A nanobody on the P135-to-L144 face of an FHA domain-containing protein

W136 is the only tryptophan at this site on the target, an FHA domain-containing protein from Pseudonocardia. It sits between P135 and P137 in a loop that runs on through L138 and D139 into a helix carrying D141, E142, R143 and L144. The site therefore offers greasy, proline-rich surface beside a cluster of acids, with more acids nearby at D176, D236 and E239. The structures and the effects of mutations described here are all computed from models; none has been measured.

Target sequence: MQQRPSAEHTLFVQTLAGSATFGPKEGREVLFGRNRPLVHLTLGEDDPQVSREHGRLRFTGGRWWLSNSGRTGIRFPAGTELRPGGEPVPVPPGYTLVTVLGSPGREHALEVRVSGPDRVRPLPRHDDSTRVPRPWPLDGDERLAALALARRYLQNDPRPAPQSWRQVSDEMQQADPGGGWTHRRAEHTVRAIRERLSAAGVAGLLASEIEPPVGNRLNENLVAELIRTNTVTEPDLDELDREPG

The binder is a nanobody, numbered sequentially along its chain.

Starting nanobody: DVQLVESGGGLVQPGGSLRLSCAASGRRFSSLLFGWFRQAPGKAREFVVAIGRHRKFADAVSLEGRFTISRDNAKNTVYLQINSLRPEDTAVYYCASLEYWNRGSVLLAEEYDYWGQGTLVTVSS

Predicted structure:
């Protein structure tokens, strides 16, 4: 299998609520703010001074640009502050700590890493510069199955793979003891996700699209799509892992 | 296919409390997401809180510690506890349900599949 190497300008972002990785696609926007359902990266959920959609990272012209559409400032290293509505600021390669200013005495970290040079092919030009990926809608059973399937990816296992149907069904049963979860029912639940996303245009989610042997390819492709779109994230694992009672 | 019936509204004095209920029927209750919305006179309908299987969704401003959502899967009922009521909380409160959701759709009234008739909460000035 030929894995795509990390592209130069790959964006890795992290907040207390979760982390995500985005490749450099012209016009791509990564939203952050207080309102978890509206943004890719949530921060300051309990801080009313952080705007619901506070800012964004936009890839254009070979660089990631940080902009502030919120009501408070965003602190950039070396004392620079990006005021509400100010000119976008380029994010350099390497590590950058960005701080969203909130209520008095409160600050919210957005840790940003942009990968340095590698031999990355240029991304194709697109006319979708104003669109951002939206998470896929799932029902409550599908969410449990998707989280269990993707667990190793979400927990940053160095060699992640989709969990087996036995592992998935066991975790679903623990999270939903009344659900009657078997490995067969878990598999059917995940298949429903793949079929619906395939009908909506996601490639590589049907066995007919994969050259035999199919192996784990369908589940790998599904997990990649769910993570790419932030349909599932590491903090969402709380839905699967019950808190001590 | 999902029926939602709200109850528990009424007239309250400022600082009082109410518990709203939403009885659901029709589909597997535990796989649904439920949300509460409200609409004050002359204003747009706005998101208050929602609950999936376990995870709660809320706007931090509207929370202020006064609005608490819970669900009882055995009784197929969702609750909204409203404490420290203020005149600006006066609104029709709607229970709504969503079969397939993502973090973005939870806040958007137009994404919800099923709606109750609403229950009026009036906080005297």
């Amino acid at each position: 299998m030929q894995q795509r190497p990390s592209a130069e300008h790959t964006l890795f972002v992290q907040t207390l609520a979760g982390s995500a990785t985005f490749g450099p696609k012209e016009g791509r926007e990564v939203l952050f703010g207080r309102n978890r359902p509206l943004v890719h990266l949530t921060l300051g959920e309990d801080d009313p001074q952080v705007s619901r959609e506070h800012g964004r990272l936009r890839f254009t012209g070979g660089r990631w640009w940080l902009s502030n559409s919120g009501r408070t400032g965003i602190r950039f290293p070396a004392g620079t502050e990006l005021r509400p509505g100010g000119e976008p600021v380029p994010v350099p390669p390497g590590y950058t700590l960005v701080t969203v200013l909130g209520s008095p005495g409160r600050e919210h970290a957005l840790e940003v890493r942009v990968s340095g040079p590698d031999r990355v092919r240029p991304l194709p030009r697109h006319d979708d510069s104003t669109r951002v990926p939206r998470p896929w809608p799932l029902d409550g059973d599908e969410r449990l199955a998707a989280l269990a399937l993707a667990r190793r990816y979400l927990q940053n296992d160095p060699r992640p793979a989709p969990q087996s149907w036995r592992q998935v069904s066991d975790e679903m049963q623990q999270a939903d003891p009344g659900g009657g979860w078997t490995h067969r029912r878990a598999e059917h639940t995940v298949r429903a996700i793949r079929e619906r996303l395939s009908a909506a245009g996601v490639a590589g989610l049907l066995a007919s699209e994969i050259e035999p042997p199919v192996g784990n390819r369908l589940n790998e492709n599904l997990v990649a799509e769910l993570i790419r779109t932030n349909t599932v994230t590491e903090p969402d694992l709380d839905e699967l892992d019950r808190e001590p009672g | 296919d999902v029926q939602l019936v709200e109850s528990g509204g009424g007239l309250v004095q400022p600082g009082g409390s109410l518990r709203l209920s939403c009885a659901a029927s029709g589909r597997r209750f535990s796989s649904l997401l439920f949300g509460w919305f409200r609409q004050a006179p002359g204003k747009a309908r706005e998101f208050v809180v929602a609950i999936g299987r376990h995870r709660k969704f809320a706007d931090a401003v509207s929370l202020e510690g006064r609005f608490t959502i819970s669900r009882d899967n055995a009784k197929n009922t969702v609750y909204l506890q409203i404490n420290s009521l203020r005149p600006e909380d006066t609104a029709v409160y709607y229970c709504a349900s969503l079969e397939y959701w993502n973090r973005g759709s939870v806040l958007l009234a137009e994404e919800y599949d099923y709606w109750g008739q609403g229950t009026l909460v009036t906080v005297s000035s």

In the starting model, CDR1 places R28 in salt bridges with the target's D141 and D176, and S31 forms a backbone-to-backbone H-bond with G140. In CDR2, R53 also pairs with D141 and D176, while R55 pairs with D236 and E239. In CDR3, Y100 lies across P137, L138, D139, E142 and R196, W101 bonds backbone to backbone with L138, N102 bonds to the backbone of P135, and R103 reaches D236 and the backbone of N230. This design is the first incumbent. Each candidate is compared with the incumbent of its moment and replaces it only if predicted to be better.

The first candidate carries W101Y, in CDR3. It is a poorer predicted binder, so the incumbent stays. Before the mutation, W101 rests against the target's D139, G140 and R143 and holds L138 through its backbone; Y101 keeps every one of these contacts. The visible loss is elsewhere, where binder R28 gives up its salt bridges with D141 and D176. Losing those charge pairs may account for the drop, though a smaller aromatic ring could also matter.

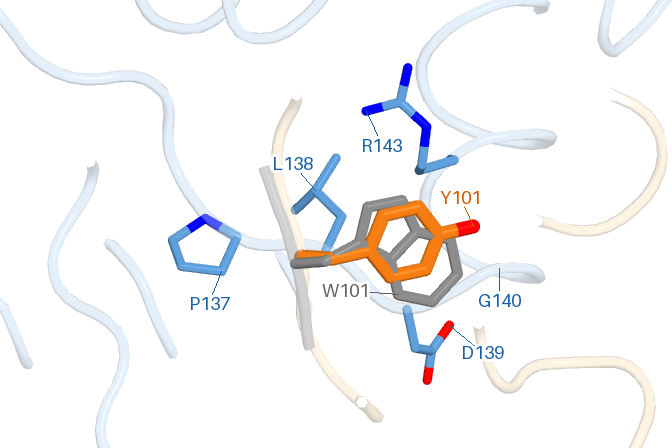
W101Y in close-up, with the old side chain gray, the new one orange and target residues P137, L138, D139, G140 and R143 blue. Throughout, dashed lines are the polar contacts of just the one model drawn; some don't hold up in repeat predictions, and the text doesn't count them.

The second candidate joins E99K/W101Y, two neighbors in CDR3. Its predicted binding is improved, and it becomes the incumbent. E99 makes only slight contact with the target's L138 and D139, an acid facing an acid. K99 forms a salt bridge with D139 instead. Y101 again keeps the contacts of W101, and R28 trades D176 for D139. Since W101Y alone is predicted to hurt, the gain can be traced to E99K, at least alongside Y101; the likely reason is opposite charges replacing like ones.

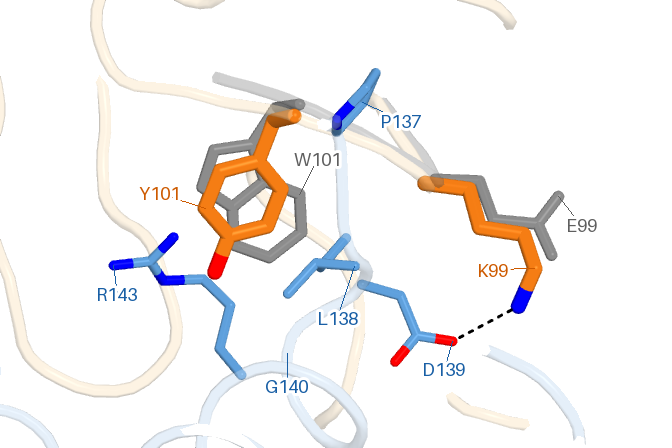
E99K/W101Y in close-up, with target residues P137, L138, D139, G140 and R143.

Next comes H54Y/R55N/Y100L, two mutations in CDR2 and one in CDR3. The modelled interface deteriorates severely, and the incumbent stands. In the incumbent, H54 bonds to the backbone of A175 and touches P244, R55 pairs with D236 and E239, and Y100 covers P137, L138, D139 and R196. The candidate has no dependable predicted pose, so its new contacts cannot be read. The set removes a positive charge near two acids and an aromatic ring over the proline loop, either of which may contribute, but the mutations cannot be separated.

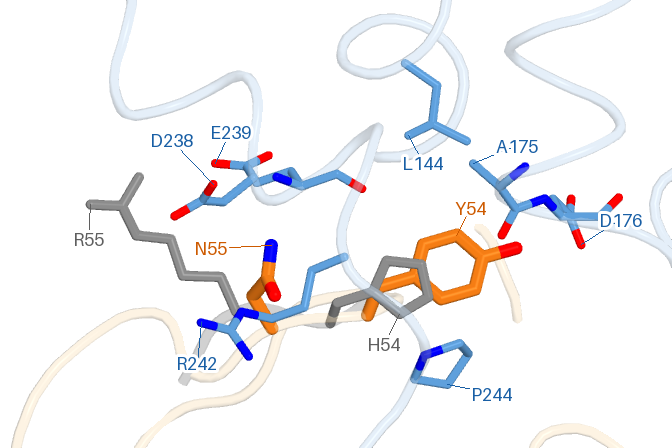
H54Y and R55N in close-up, laid onto the earlier pose, with target residues L144, A175, D176, D238, E239, R242 and P244.

The following candidate is S31D/Y100F, one mutation in CDR1 and one in CDR3. It is predicted to bind more weakly and is set aside. S31 is small and neutral beside D141; D31 keeps the backbone bond to G140 but brings a negative charge close to D139 and D141. F100 retains the old packing of Y100 and adds E142. Repulsion between D31 and the target's acids is the likelier cause, though loss of the tyrosine's hydroxyl is not excluded.

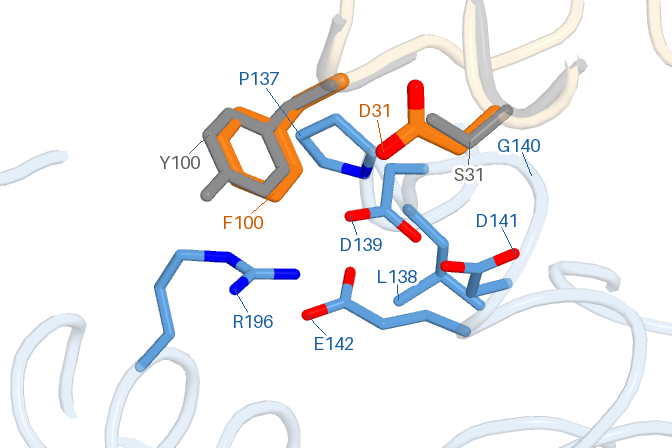
S31D/Y100F in close-up, with target residues P137, L138, D139, G140, D141, E142 and R196.

R55L/Y100W/L108S changes one CDR2 position and two in CDR3. The result is a poorer predicted binder, and the incumbent remains. R55 has salt bridges with D236 and E239; L55 only leans on E239. W100 covers the same P137, L138, D139 and R196 as Y100 did, while S108 loses the contact L108 had with T21. A nonpolar side chain cannot pair with acids, which may explain part of the loss, but no single mutation can be blamed.

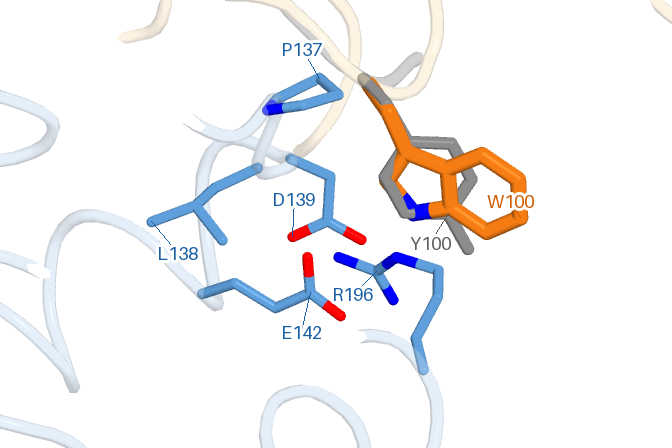
Y100W in close-up, with target residues P137, L138, D139, E142 and R196.

K99M/Y101S/R103Y alters three CDR3 positions. This candidate is expected to bind far more weakly, and the incumbent is kept. K99 pairs with D139, Y101 contacts L138, D139, G140 and R143, and R103 pairs with D236 while lying close to the target's R36. No reliable pose emerges to show what replaces them. Two positive charges and an aromatic ring go at once, a plausible but unseparated set of causes.

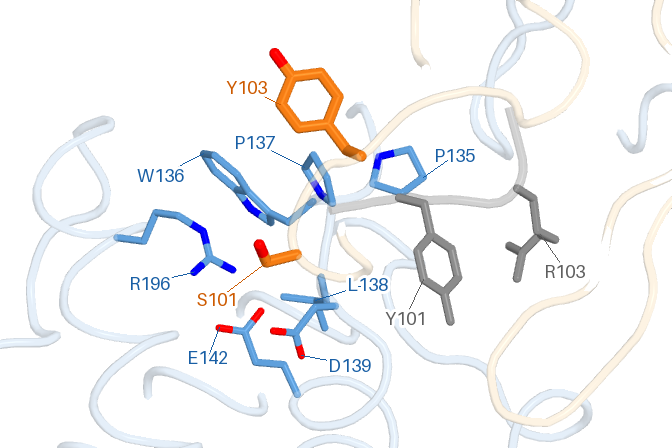
Y101S and R103Y in close-up, laid onto the earlier pose, with target residues P135, W136, P137, L138, D139, E142 and R196.

F57Y is a single mutation in CDR2. The modelled interface improves, and this candidate becomes the incumbent. F57 has no lasting contact with the target, and Y57 gains only a light touch on E239. Meanwhile R28 loses its salt bridge with D139. The listed contacts do not really explain the gain; a more polar ring may simply suit the edge of an acidic surface better.

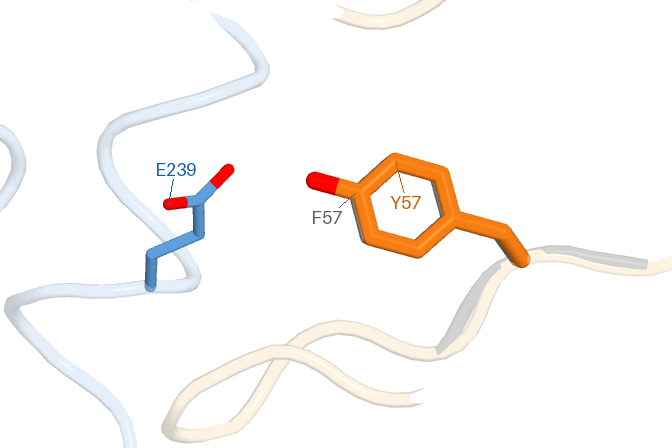
F57Y in close-up, with target residue E239.

R55T/Y57F/Y101F combines two CDR2 mutations with one in CDR3. Predicted binding is reduced, so the incumbent holds. T55 loses the salt bridges with D236 and E239 and just grazes E239, F57 returns to having no steady contact, and F101 keeps all the contacts of Y101. Because F57Y helped by itself, undoing it probably costs something here, but the share owed to R55T or Y101F is unknown.

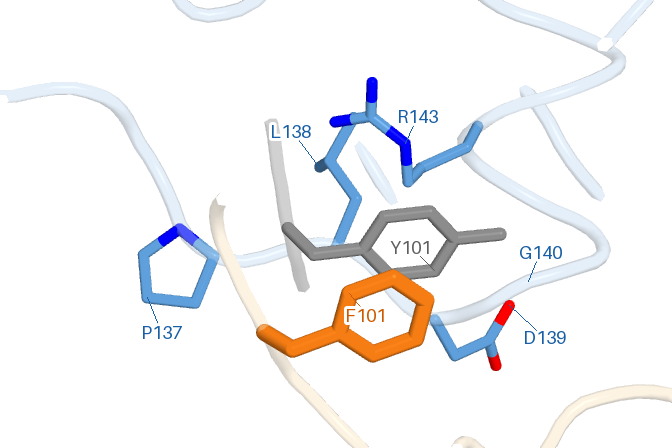
Y101F in close-up, with target residues P137, L138, D139, G140 and R143.

L108R places a positive charge late in CDR3. Predicted binding is essentially unchanged, and the incumbent is retained. Neither L108 nor R108 holds a steady contact with the target in these models. S31 now touches D141, with no visible benefit. A position that does not engage the target can plausibly accept a very different side chain.

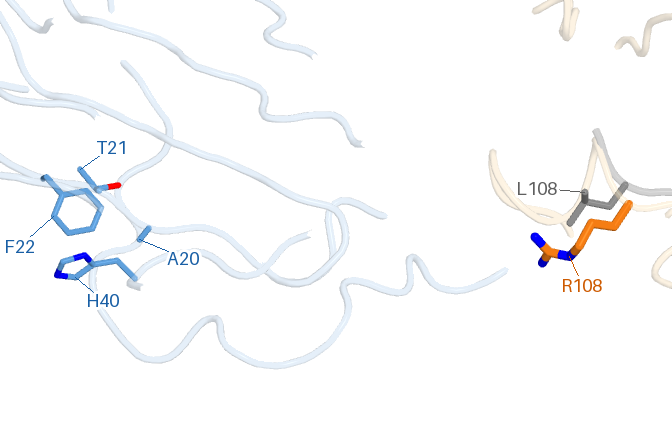
L108R in close-up, with target residues A20, T21, F22 and H40.

D59Y, at the far end of CDR2, follows. It is expected to hurt, and the incumbent stays in place. D59 has no steady target contact, and Y59 makes only a faint one with L38. The larger change is at R55, which loses its salt bridges with D236 and E239 and its packing against E239. The bulky ring may therefore act indirectly, by disturbing the hold of R55 on those acids.

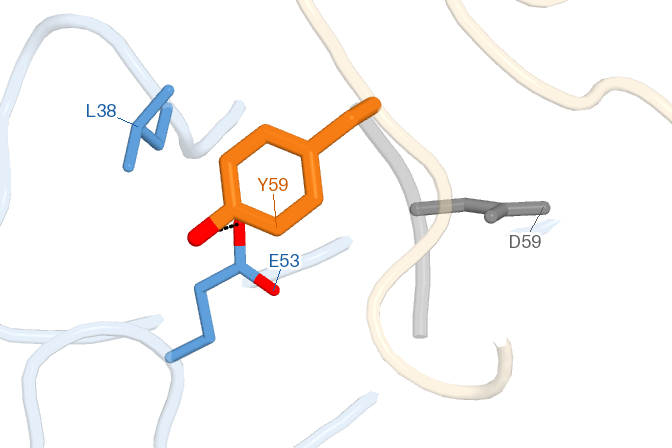
D59Y in close-up, with target residues L38 and E53.

K99L/Y101N returns to the center of CDR3. The candidate is a much poorer predicted binder and is dropped. K99 had its salt bridge with D139, and Y101 its packing on D139, G140 and R143 plus the backbone bond to L138. The new pose is too uncertain to read. Leucine cannot answer the charge of D139, and asparagine lacks an aromatic ring; either loss could matter.

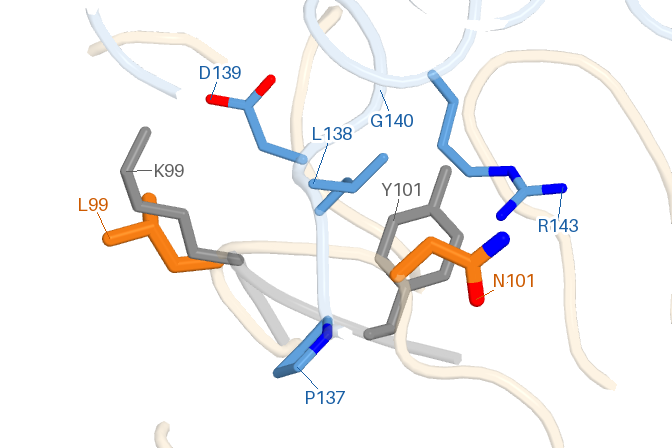
K99L/Y101N in close-up, laid onto the earlier pose, with target residues P137, L138, D139, G140 and R143.

R53K/Y101W/G104L spans CDR2 and CDR3. It is predicted to bind more tightly and takes over as the incumbent. K53 keeps the salt bridges of R53 with D141 and D176 and also touches G140. W101 keeps the backbone bond to L138 and the packing on D139 and G140, but not on R143. G104 had no steady contact, whereas L104 lies against Y95 and E111. New nonpolar contact from L104 is a reasonable source of the gain, though the three mutations are not tested apart.

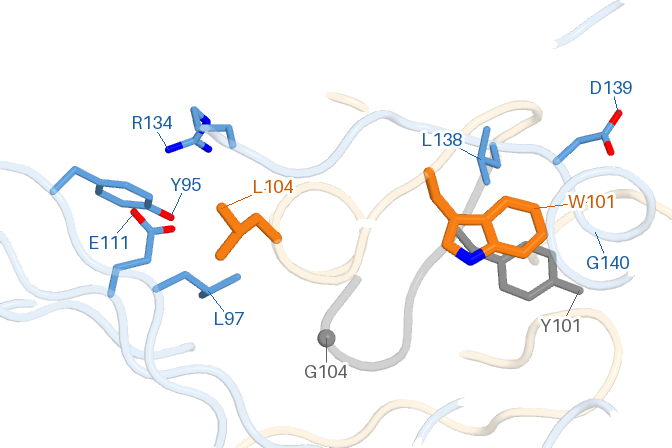
Y101W and G104L in close-up, with target residues Y95, L97, E111, R134, L138, D139 and G140.

R55K swaps one positive side chain in CDR2 for another. Predicted binding does not change noticeably, and the incumbent is kept. R55 pairs with D236 and E239 but sits near the target's R143; K55 still rests on E239, without the listed salt bridges. Keeping a positive charge near the acids may be enough to preserve the balance.

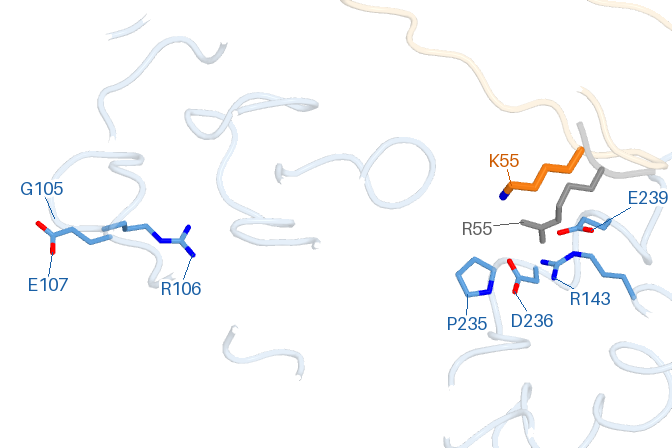
R55K in close-up, with target residues G105, R106, E107, R143, P235, D236 and E239.

K99G/N102Q/L104K mutates three CDR3 positions. The modelled interface deteriorates sharply, leaving the incumbent in place. K99 pairs with D139, N102 bonds to the backbone of P135 and packs there, and L104 lies on Y95 and E111. No trustworthy pose shows their replacements. Losing the charge at 99 is a likely contributor, but the other two mutations may share the effect.

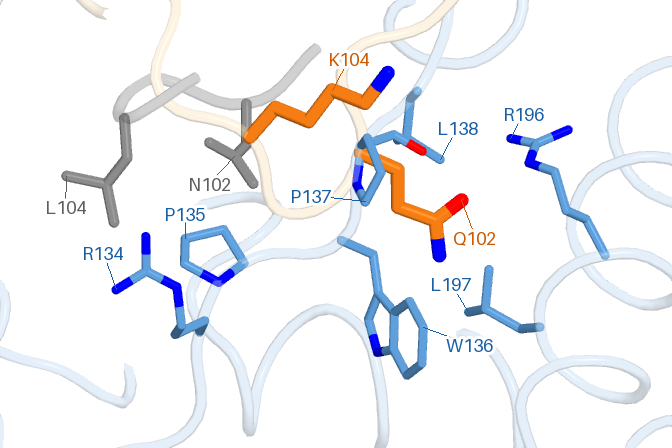
N102Q and L104K in close-up, laid onto the earlier pose, with target residues R134, P135, W136, P137, L138, R196 and L197.

A58G trims a small CDR2 side chain to none. The candidate is predicted to bind about as well as the incumbent, which is retained. Neither A58 nor G58 has a steady target contact, so there is little at the interface to lose.

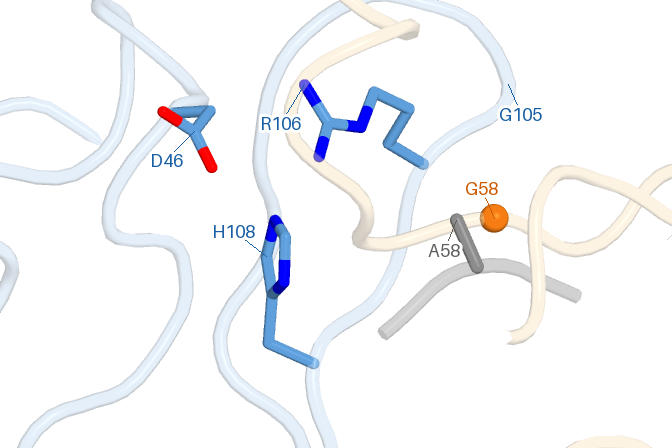
A58G in close-up, with target residues D46, G105, R106 and H108.

R55N/R103K/L107W touches CDR2 once and CDR3 twice. Predicted binding is again about level, and the incumbent is not replaced. N55 exchanges salt bridges for an H-bond to E239. K103 gives up the backbone of N230 but pairs with D236 and bonds to T233, close to R143. W107 gains contact with Q14. Gains and losses may cancel, though the individual effects remain hidden.

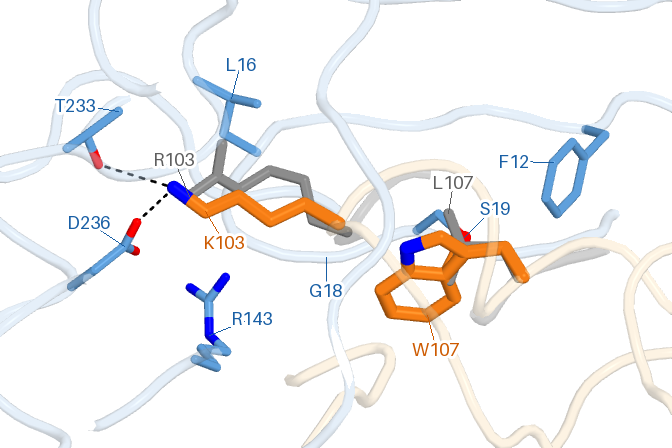
R103K and L107W in close-up, with target residues F12, L16, G18, S19, R143, T233 and D236.

The overall best is thus the R53K/Y101W/G104L candidate. Relative to the start it carries R53K, F57Y, E99K and G104L, with W101 restored, and it is predicted to bind far more tightly.

Best design: DVQLVESGGGLVQPGGSLRLSCAASGRRFSSLLFGWFRQAPGKAREFVVAIGKHRKYADAVSLEGRFTISRDNAKNTVYLQINSLRPEDTAVYYCASLKYWNRLSVLLAEEYDYWGQGTLVTVSS

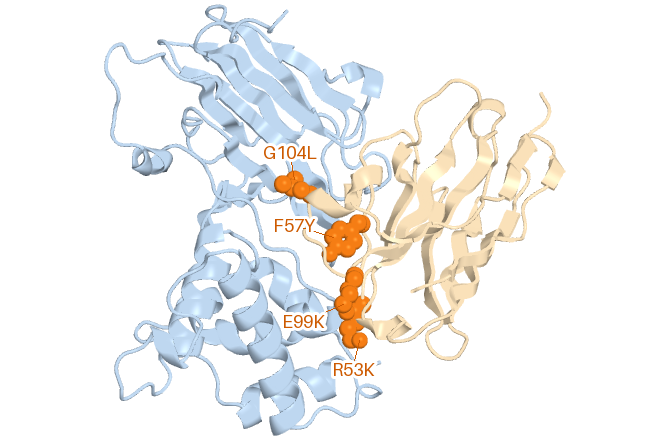
The whole complex, target pale blue and binder pale orange, with side chains that differ from the start as orange spheres.

What does this target want from a binder? The predictions favor a positive side chain at 99, facing D139: lysine beats glutamate, and every candidate with a neutral residue there fares far worse, though always with other mutations. At 53, a positive charge suits D141 and D176, and lysine serves in the best design. At 55, lysine is tolerated alone, while leucine and threonine appear only in weaker combinations; asparagine appears in one poor set and one neutral one, so charge there seems useful but not essential. Position 31 is best kept small and neutral, away from added negative charge.

Over the proline loop, an aromatic residue at 100 is the safer choice, with tyrosine never improved upon. Position 101 also favors an aromatic, tryptophan above all, since serine and asparagine occur only in severe losses. N102 is worth keeping for P135, and 104 appears to welcome a nonpolar side chain against Y95 and E111. Tyrosine is preferred to phenylalanine at 57, and bulk at 59 is best avoided. Positions 58 and 108 look permissive, so effort is better spent elsewhere.